Q: The target is a ParB/Sulfiredoxin domain-containing protein from an Anaerolineaceae bacterium.

Target sequence: MQGTYMTIKTRNGLFQSALRRGFWKRLKRRLHQQPTYLEAFEQWQARTRLKGRTDCGVDSIPIKHIVGSLGRSREFDRDFMPLDDSVELRWQRLIRLYLTGITLPPIDVYLTDDGYYIIDGNHRVSVSSFLNIEYVDAHVIRLYSNVSQTSL

Starting minibinder: MEDFIREYAGDPEFLEFFEELEKREDDLDVGPSLRDPAYRRAFYRWMRREFRRWLRRRRAAAAAA

Predicted structure:
Amino acid sequence: MQGTYMTIKTRNGLFQSALRRGFWKRLKRRLHQQPTYLEAFEQWQARTRLKGRTDCGVDSIPIKHIVGSLGRSREFDRDFMPLDDSVELRWQRLIRLYLTGITLPPIDVYLTDDGYYIIDGNHRVSVSSFLNIEYVDAHVIRLYSNVSQTSL
Amino acid sequence: MEDFIREYAGDPEFLEFFEELEKREDDLDVGPSLRDPAYRRAFYRWMRREFRRWLRRRRAAAAAA
């Protein structure tokens, strides 16, 4: 009975715990003068010139090397904790699947010299990060680039 | 609160205090009320007072050693 009660309370409270952990981790990052948000992939594009790409297949990648994502969504912070309630329903659905033993599909990422950028899978990474999982399966597309120089 | 970060960011003593405070986060009731600006302001004031208290204890222990 204690385990069942804890499971029900834990599921409803897990998103609130993720919001709280995000606040503490963001405050810690700011006190250490570290980035608190994910980089938008457009910022990488603006400072580089794409030379080519290679499909590397599925690999297990470390979450700590995921530095950004496509778009400017303000759903998750640099540690992939939620920033507000907007993601609550989808986040709760995914963590329930995970806790019941369902394997989540690989995320999609670009690999750059600066780290990984998520094409698709932000919520899956967030749930994994909250559960202290260090690696996620990802379909990796390697991007080759030079530093972009602004012409006059 | 940008003023709070500006004052304490990079401060070695405050960072040490913050690591000890973070270990107790489950004992601290900082939950969903952090969305409330008034609560957030009160939380930063409380944290500043706790840091001063912690620092006094730390200095007193060092003087006794």

A: All structures and binding effects here come from computation, not measurement.

Q: Binder L21 rests on target W24, and binder M47 on target L27. Will L21Y with M47H let the binder engage the target more strongly?

A: No, less strongly, the predictions say. The pose shifts: Y21 still meets W24, but H47 only grazes target M6 and W24. Histidine may be too polar for methionine's place, though either substitution could be responsible. The starting design remains the reference.

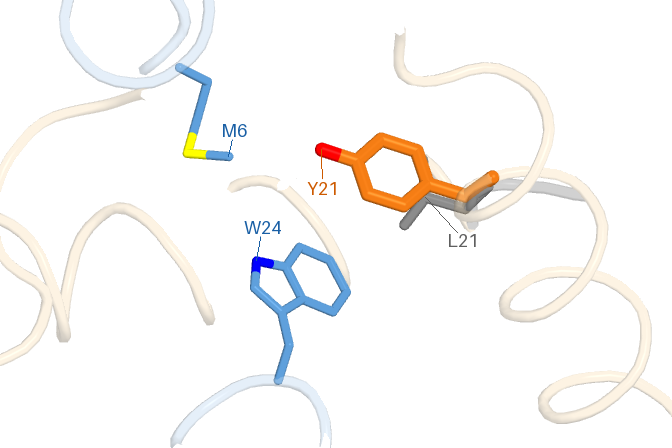
L21Y near target M6 and W24, with the old side chain gray, the new one orange and target residues blue. Each close-up shows one of several predicted models, with close polar atoms joined by dashes; the description keeps to bonds found in a majority of the models.

Q: Binder E2 forms a salt bridge with target R30, and binder E25 lies against target W24. Should I expect E2Y with E25L to boost binding?

A: No, expect a decline. L25 keeps the W24 contact, but Y2 finds no steady partner. Losing the charge pair with R30 is a plausible cause.

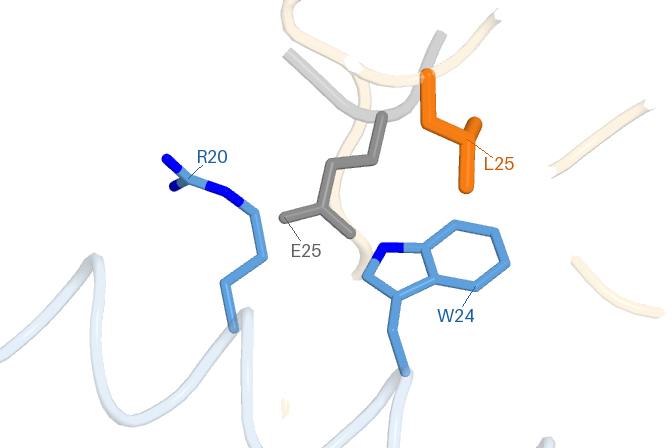
E25L beside target R20 and W24.

Q: Binder F18 nestles among target W24, L27, K28 and L31, while binder L34 touches target F23. Would the binder bind better or worse after F18Y and L34N?

A: Neither, it should be similar. Y18 keeps those neighbors and adds a hydrogen bond to the W24 backbone, and binder E25 pairs with target R21. Polar N34 lets go of F23, so gains and losses may cancel. The reference is unchanged.

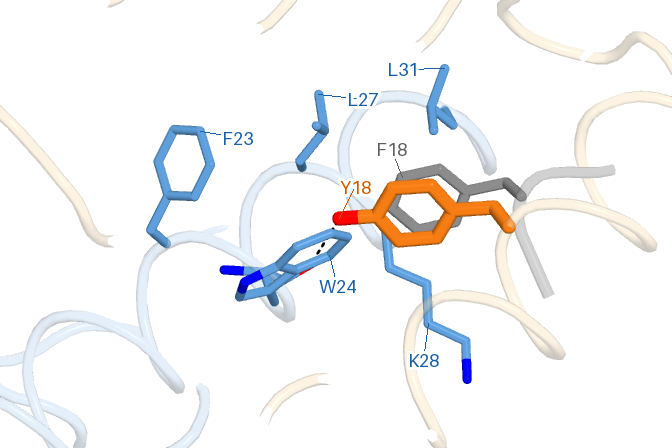
F18Y among target F23, W24, L27, K28 and L31.

Q: Binder F43 covers target F23 and W24, and binder M47 meets target L27. Does the F43Q, M47S mutant bind less or more avidly than the reference?

A: Much less avidly, by prediction. The binder cannot be placed reliably, so its new contacts are unknown. Swapping two hydrophobic side chains on the third helix for smaller, polar ones probably removes cover from an oily patch of the target.

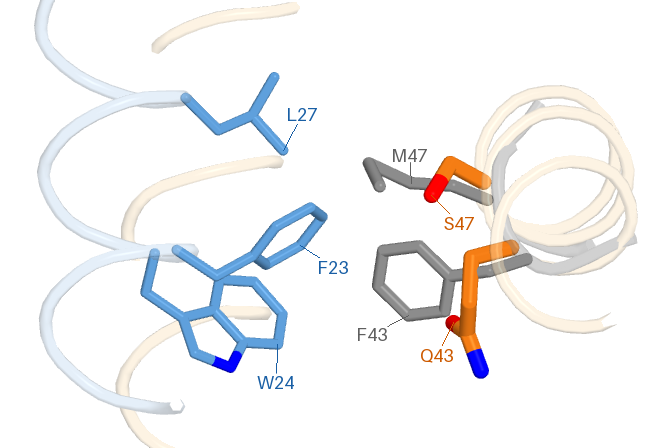
F43Q and M47S laid onto the reference pose, by target F23, W24 and L27.

Q: Binder I5 leans on target R30 and L31, and binder R35 pairs with target D85. If the I5F, R35Y mutant were made, would it lose its grip?

A: No, its predicted grip stays about the same. F5 also reaches target L27, while Y35 lies against target D84 and hydrogen-bonds to D85. These contacts may make up for the lost salt bridge, but neither substitution is carried forward.

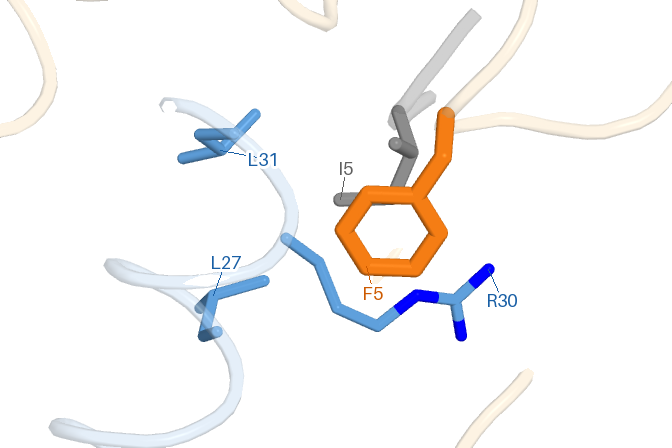
I5F next to target L27, R30 and L31.

Q: Binder E2 pairs with target R30, and binder Y44 sits against target F23 and L27. Will E2M with Y44H make the binder engage more strongly?

A: No, weaker binding is predicted. Neither new residue holds a steady contact, and the bridge from binder R35 to target D85 disappears too. Methionine has no charge to offer R30, and histidine is probably too small and polar to replace tyrosine here.

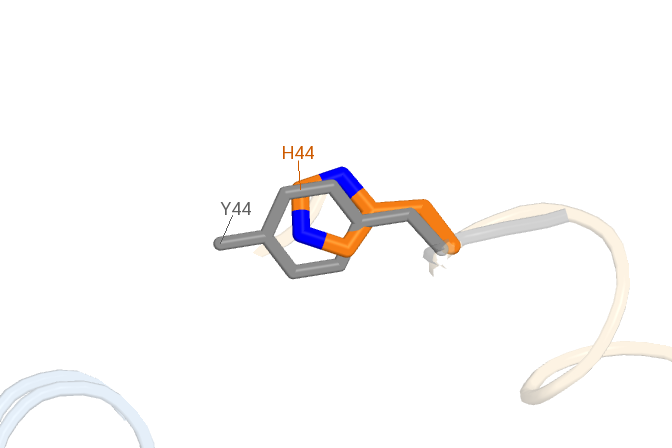
Y44H, with no target residue near enough to draw.

Q: Binder L21 touches target W24, and binder F43 touches target F23 and W24. Should I expect a boost from L21R with F43Y?

A: No, expect a steep decline. Y43 keeps both partners, but R21 loses W24, which also parts from binder L28 while gaining binder M47. Arginine may be repelled by this lysine- and arginine-rich target helix, or the new hydroxyl may sit poorly in a hydrophobic spot.

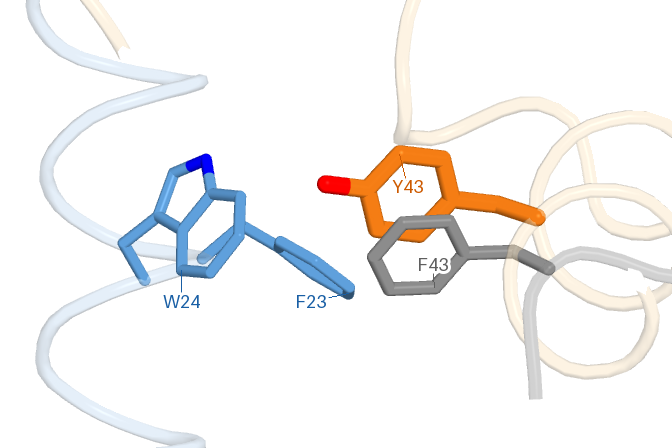
F43Y against target F23 and W24.

Q: Binder I5 contacts target R30 and L31, and binder E22 forms a salt bridge with target K28. Is binding better or worse after I5K and E22A?

A: Far worse, according to the prediction, and no trustworthy arrangement emerges. The mutant puts a positive charge near R30 and removes the negative charge facing K28. Both changes plausibly work against a positively charged surface.

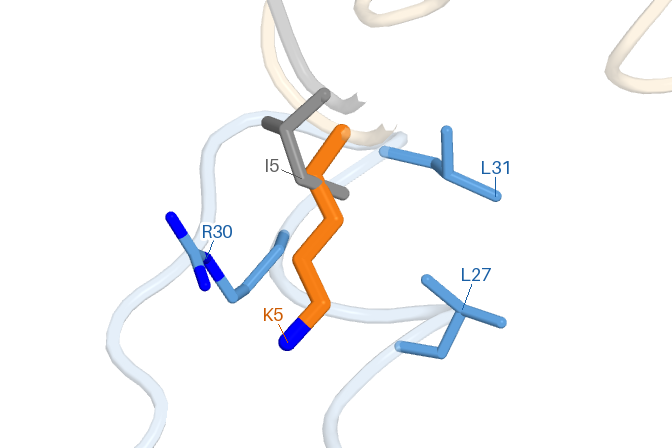
I5K laid onto the reference pose, near target L27, R30 and L31.

Q: Binder F14 rests on target L31, and V30 in the binder's loop touches target R20 and W24. Does the F14I, V30Y mutant bind less or more avidly?

A: Less avidly, as modelled. I14 retains L31, and binder F4 joins it there, but Y30 has no lasting contact. The large ring may not fit where valine does.

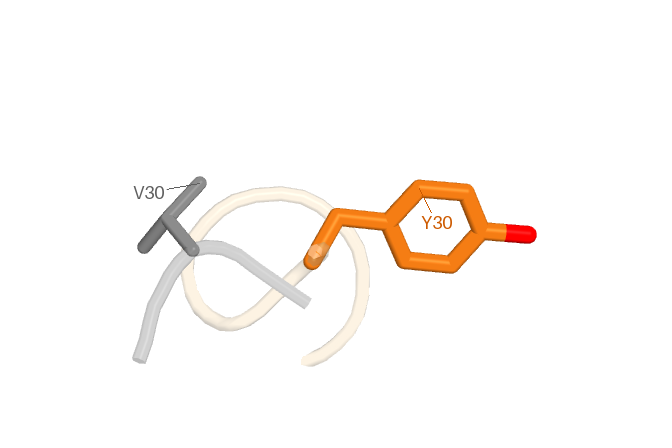
V30Y, with no target residue within drawing range.

Q: Binder F18 contacts target W24, L27, K28 and L31, and binder M47 contacts target L27. Would F18M with M47F loosen the grip?

A: Yes, it is predicted to loosen greatly. M18 keeps the same neighbors and F47 reaches both W24 and L27, but the pose shifts and binder F43 loses W24. A rigid ring at 47 may crowd F43, although flexible methionine at 18 could also contribute.

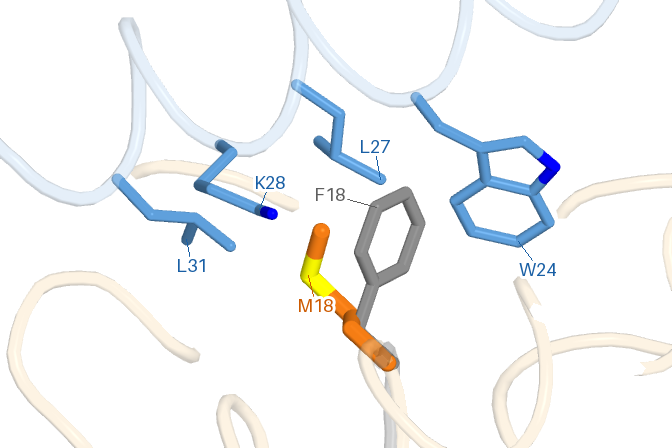
F18M among target W24, L27, K28 and L31.

Q: Binder I5 lies against target R30 and L31, while binder P32 only brushes target Q16. Will I5M with P32A strengthen engagement?

A: No, it is expected to weaken. M5 adds target L27 to its neighbors, and A32 has no steady partner. The contacts do not explain the decline.

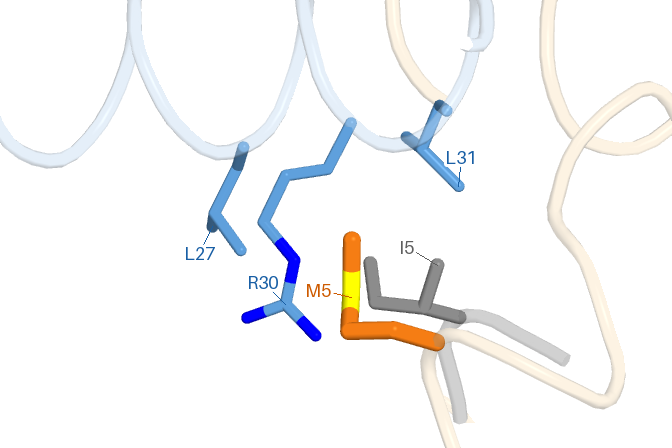
I5M beside target L27, R30 and L31.

Q: Again binder I5 starts on target R30 and L31, and binder L34 on target F23. Should I expect I5V with L34P to boost binding?

A: Yes, a boost is likely. The pose shifts, and V5 keeps only R30, while P34 nestles against target L19, R20 and F23. Binder Y39 gains R20 and F23, and binder E22 gains target W24, though binder L28 loses it. Proline may shape the loop to fit this patch, but the credit belongs to the pair. This mutant becomes the reference.

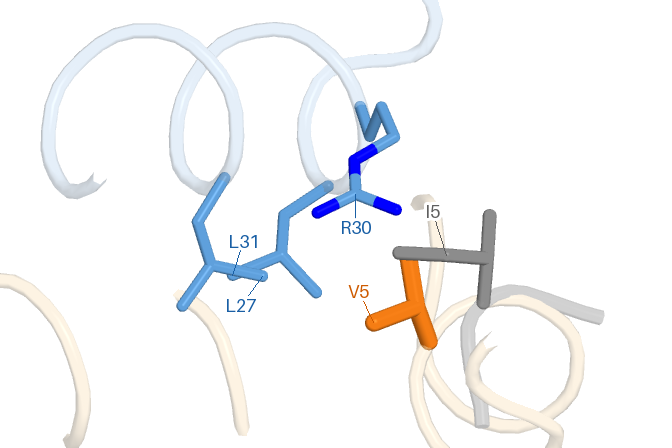
I5V near target L27, R30 and L31.

Q: In this reference, binder E19 pairs with target K28, and binder R35 touches target L19, D84 and D85, forming a salt bridge with D85. Is binding better or worse after E19M and R35Y?

A: Worse, the predictions suggest. M19 has no steady contact, and Y35 keeps only L19. Losing both salt bridges probably outweighs new contacts elsewhere, such as binder M1 and F4 with target L27. R35Y appears in an earlier neutral mutant, but there it still reaches D85.

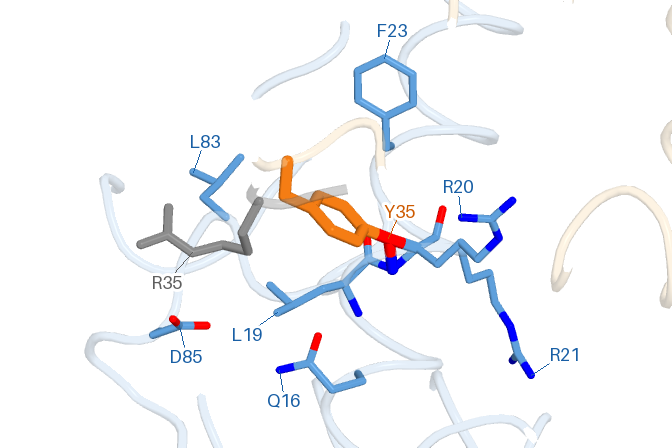
R35Y with target residues including L19, R20, F23 and D85.

Q: Binder E25 rests on target W24, and binder S33 hydrogen-bonds to target Q16. Does the E25K, S33D mutant bind less or more avidly?

A: About equally avidly, by prediction. K25 still lies on W24, presumably through its hydrocarbon stem, while D33 only skims Q16. Binder F4 and L28 gain contacts as binder Y39 and W46 lose theirs, which may balance out. The reference stays.

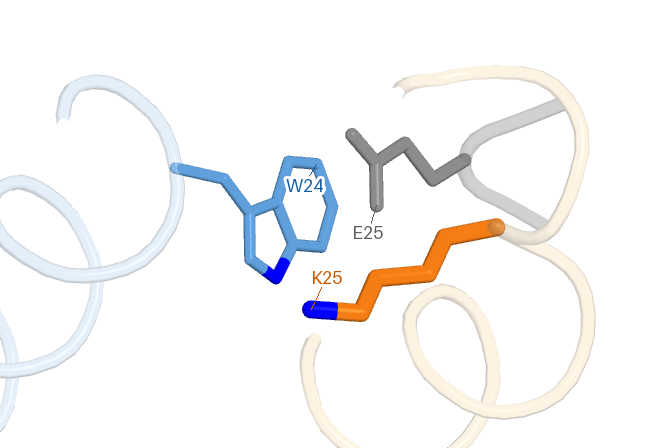
E25K alongside target W24.

Q: Binder F18 touches target W24, L27, K28 and L31, and binder P32 now has no steady partner. If the F18L, P32G mutant were made, would it lose its grip?

A: No, its modelled grip tightens. L18 keeps all but L27, which binder M1 and F4 take up. The G32 backbone hydrogen-bonds to target R20, and binder E25 pairs with K28, though binder A9 and G10 release L31. Glycine may let the loop bend toward R20 in a way proline or alanine cannot, but its effect is not separated from leucine's. This becomes the reference, retaining V5 and P34.

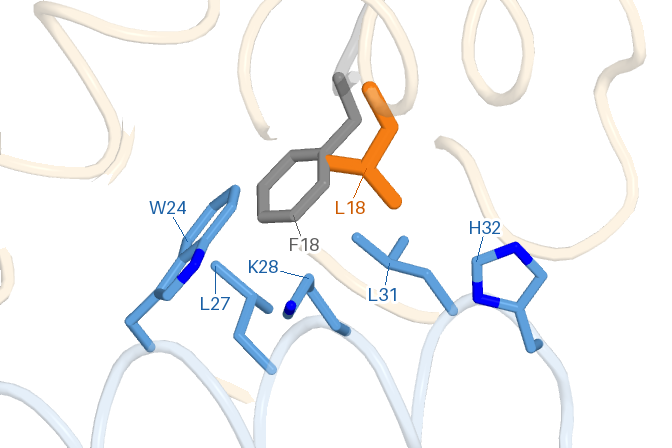
F18L among target W24, L27, K28, L31 and H32.

Q: Binder E2 pairs with target R30, and binder P34 sits against target L19, R20 and F23. Will E2Y with P34L let the binder engage more strongly?

A: No, far less strongly, as computed. Y2 loses the bridge and the pose shifts, with L34 now meeting target F23, L27 and R30. Binder M1 and F4 come away from L27. Leucine may pull the loop out of position, adding to the cost of the lost charge.

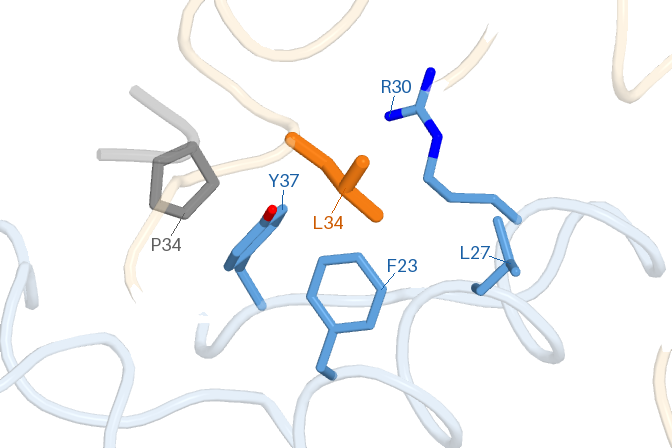
P34L near target F23, L27, R30 and Y37.

Q: Binder A9 lightly brushes target R30, L31 and Q33, and the backbone of binder G32 bonds to target R20. Should I expect a boost from A9G with G32P?

A: No, expect a large decline. G9 remains marginal, and P32 only grazes R20. Binder G10 regains its backbone bond to L31, but binder E25 loses target W24 and K28. The result fits a benefit from glycine's flexibility at 32, though A9G may share the blame.

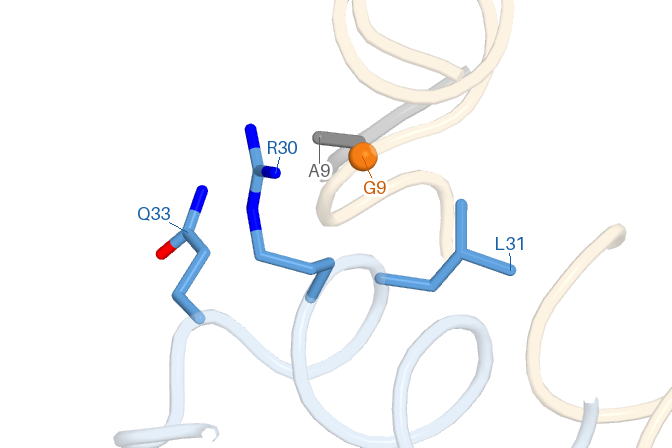
A9G by target R30, L31 and Q33.

Q: Binder V5 touches target R30, and binder P34 touches target L19, R20 and F23. Is binding better or worse after V5F and P34L?

A: Much worse, it is predicted, with no dependable placement of the binder. Phenylalanine at 5 appears tolerated in the starting design, and both mutants that undo P34 fall sharply, so losing proline is the likelier cause, though it is never changed alone.

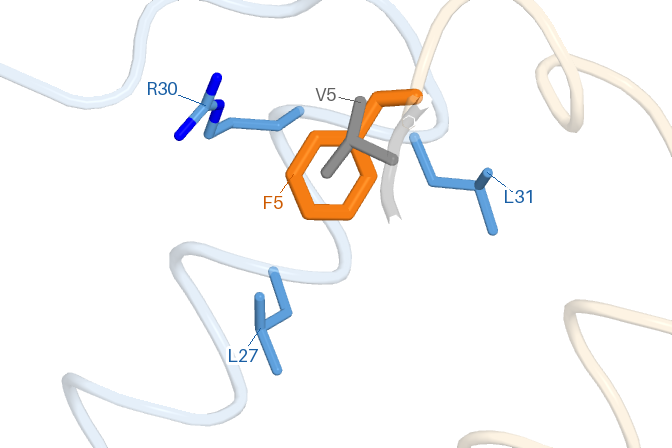
V5F near target L27, R30 and L31.

Q: Which design comes out best overall?

A: The one carrying I5V, F18L, P32G and L34P. It is predicted to bind far better than the start, with a confidently modelled interface.

Final sequence: MEDFVREYAGDPEFLEFLEELEKREDDLDVGGSPRDPAYRRAFYRWMRREFRRWLRRRRAAAAAA

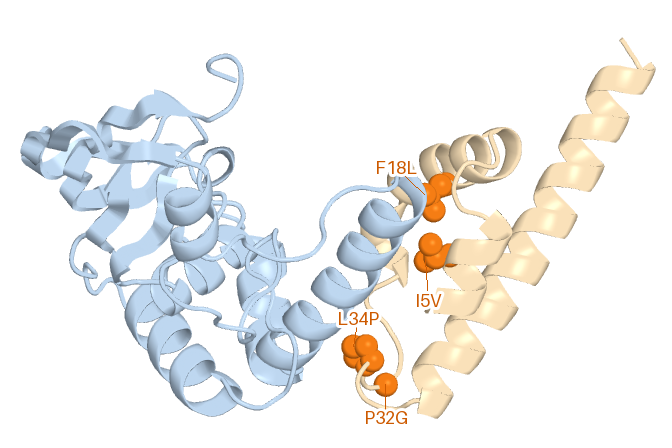
The final complex, with the target pale blue, the binder pale orange and side chains that differ from the start as orange spheres.

Q: What does this target want from a binder?

A: The predictions favor hydrophobic cover for target F23, W24, L27 and L31. Binder F14, L15, L18 and L21 supply it from the second helix, Y39, F43, Y44 and M47 from the third, and M1 and F4 from the N-terminus, with a small valine at 5 against target R30.

Around that core they favor complementary charges: binder E2 for target R30, E22 and E25 for target K28, D29 for target K9 and R20, and R35 for target D85. In the binder's loop, they prefer a flexible glycine at 32, whose backbone reaches R20, and a compact proline at 34 against target L19, R20 and F23.

Since substitutions always come in pairs, individual preferences are inferences. With that caution, the predictions argue against polar replacements at binder positions 43, 44 and 47, bulky rings at 30 and 47, positive charges at 5 and 21, removing the acid at 2, and undoing G32 or P34.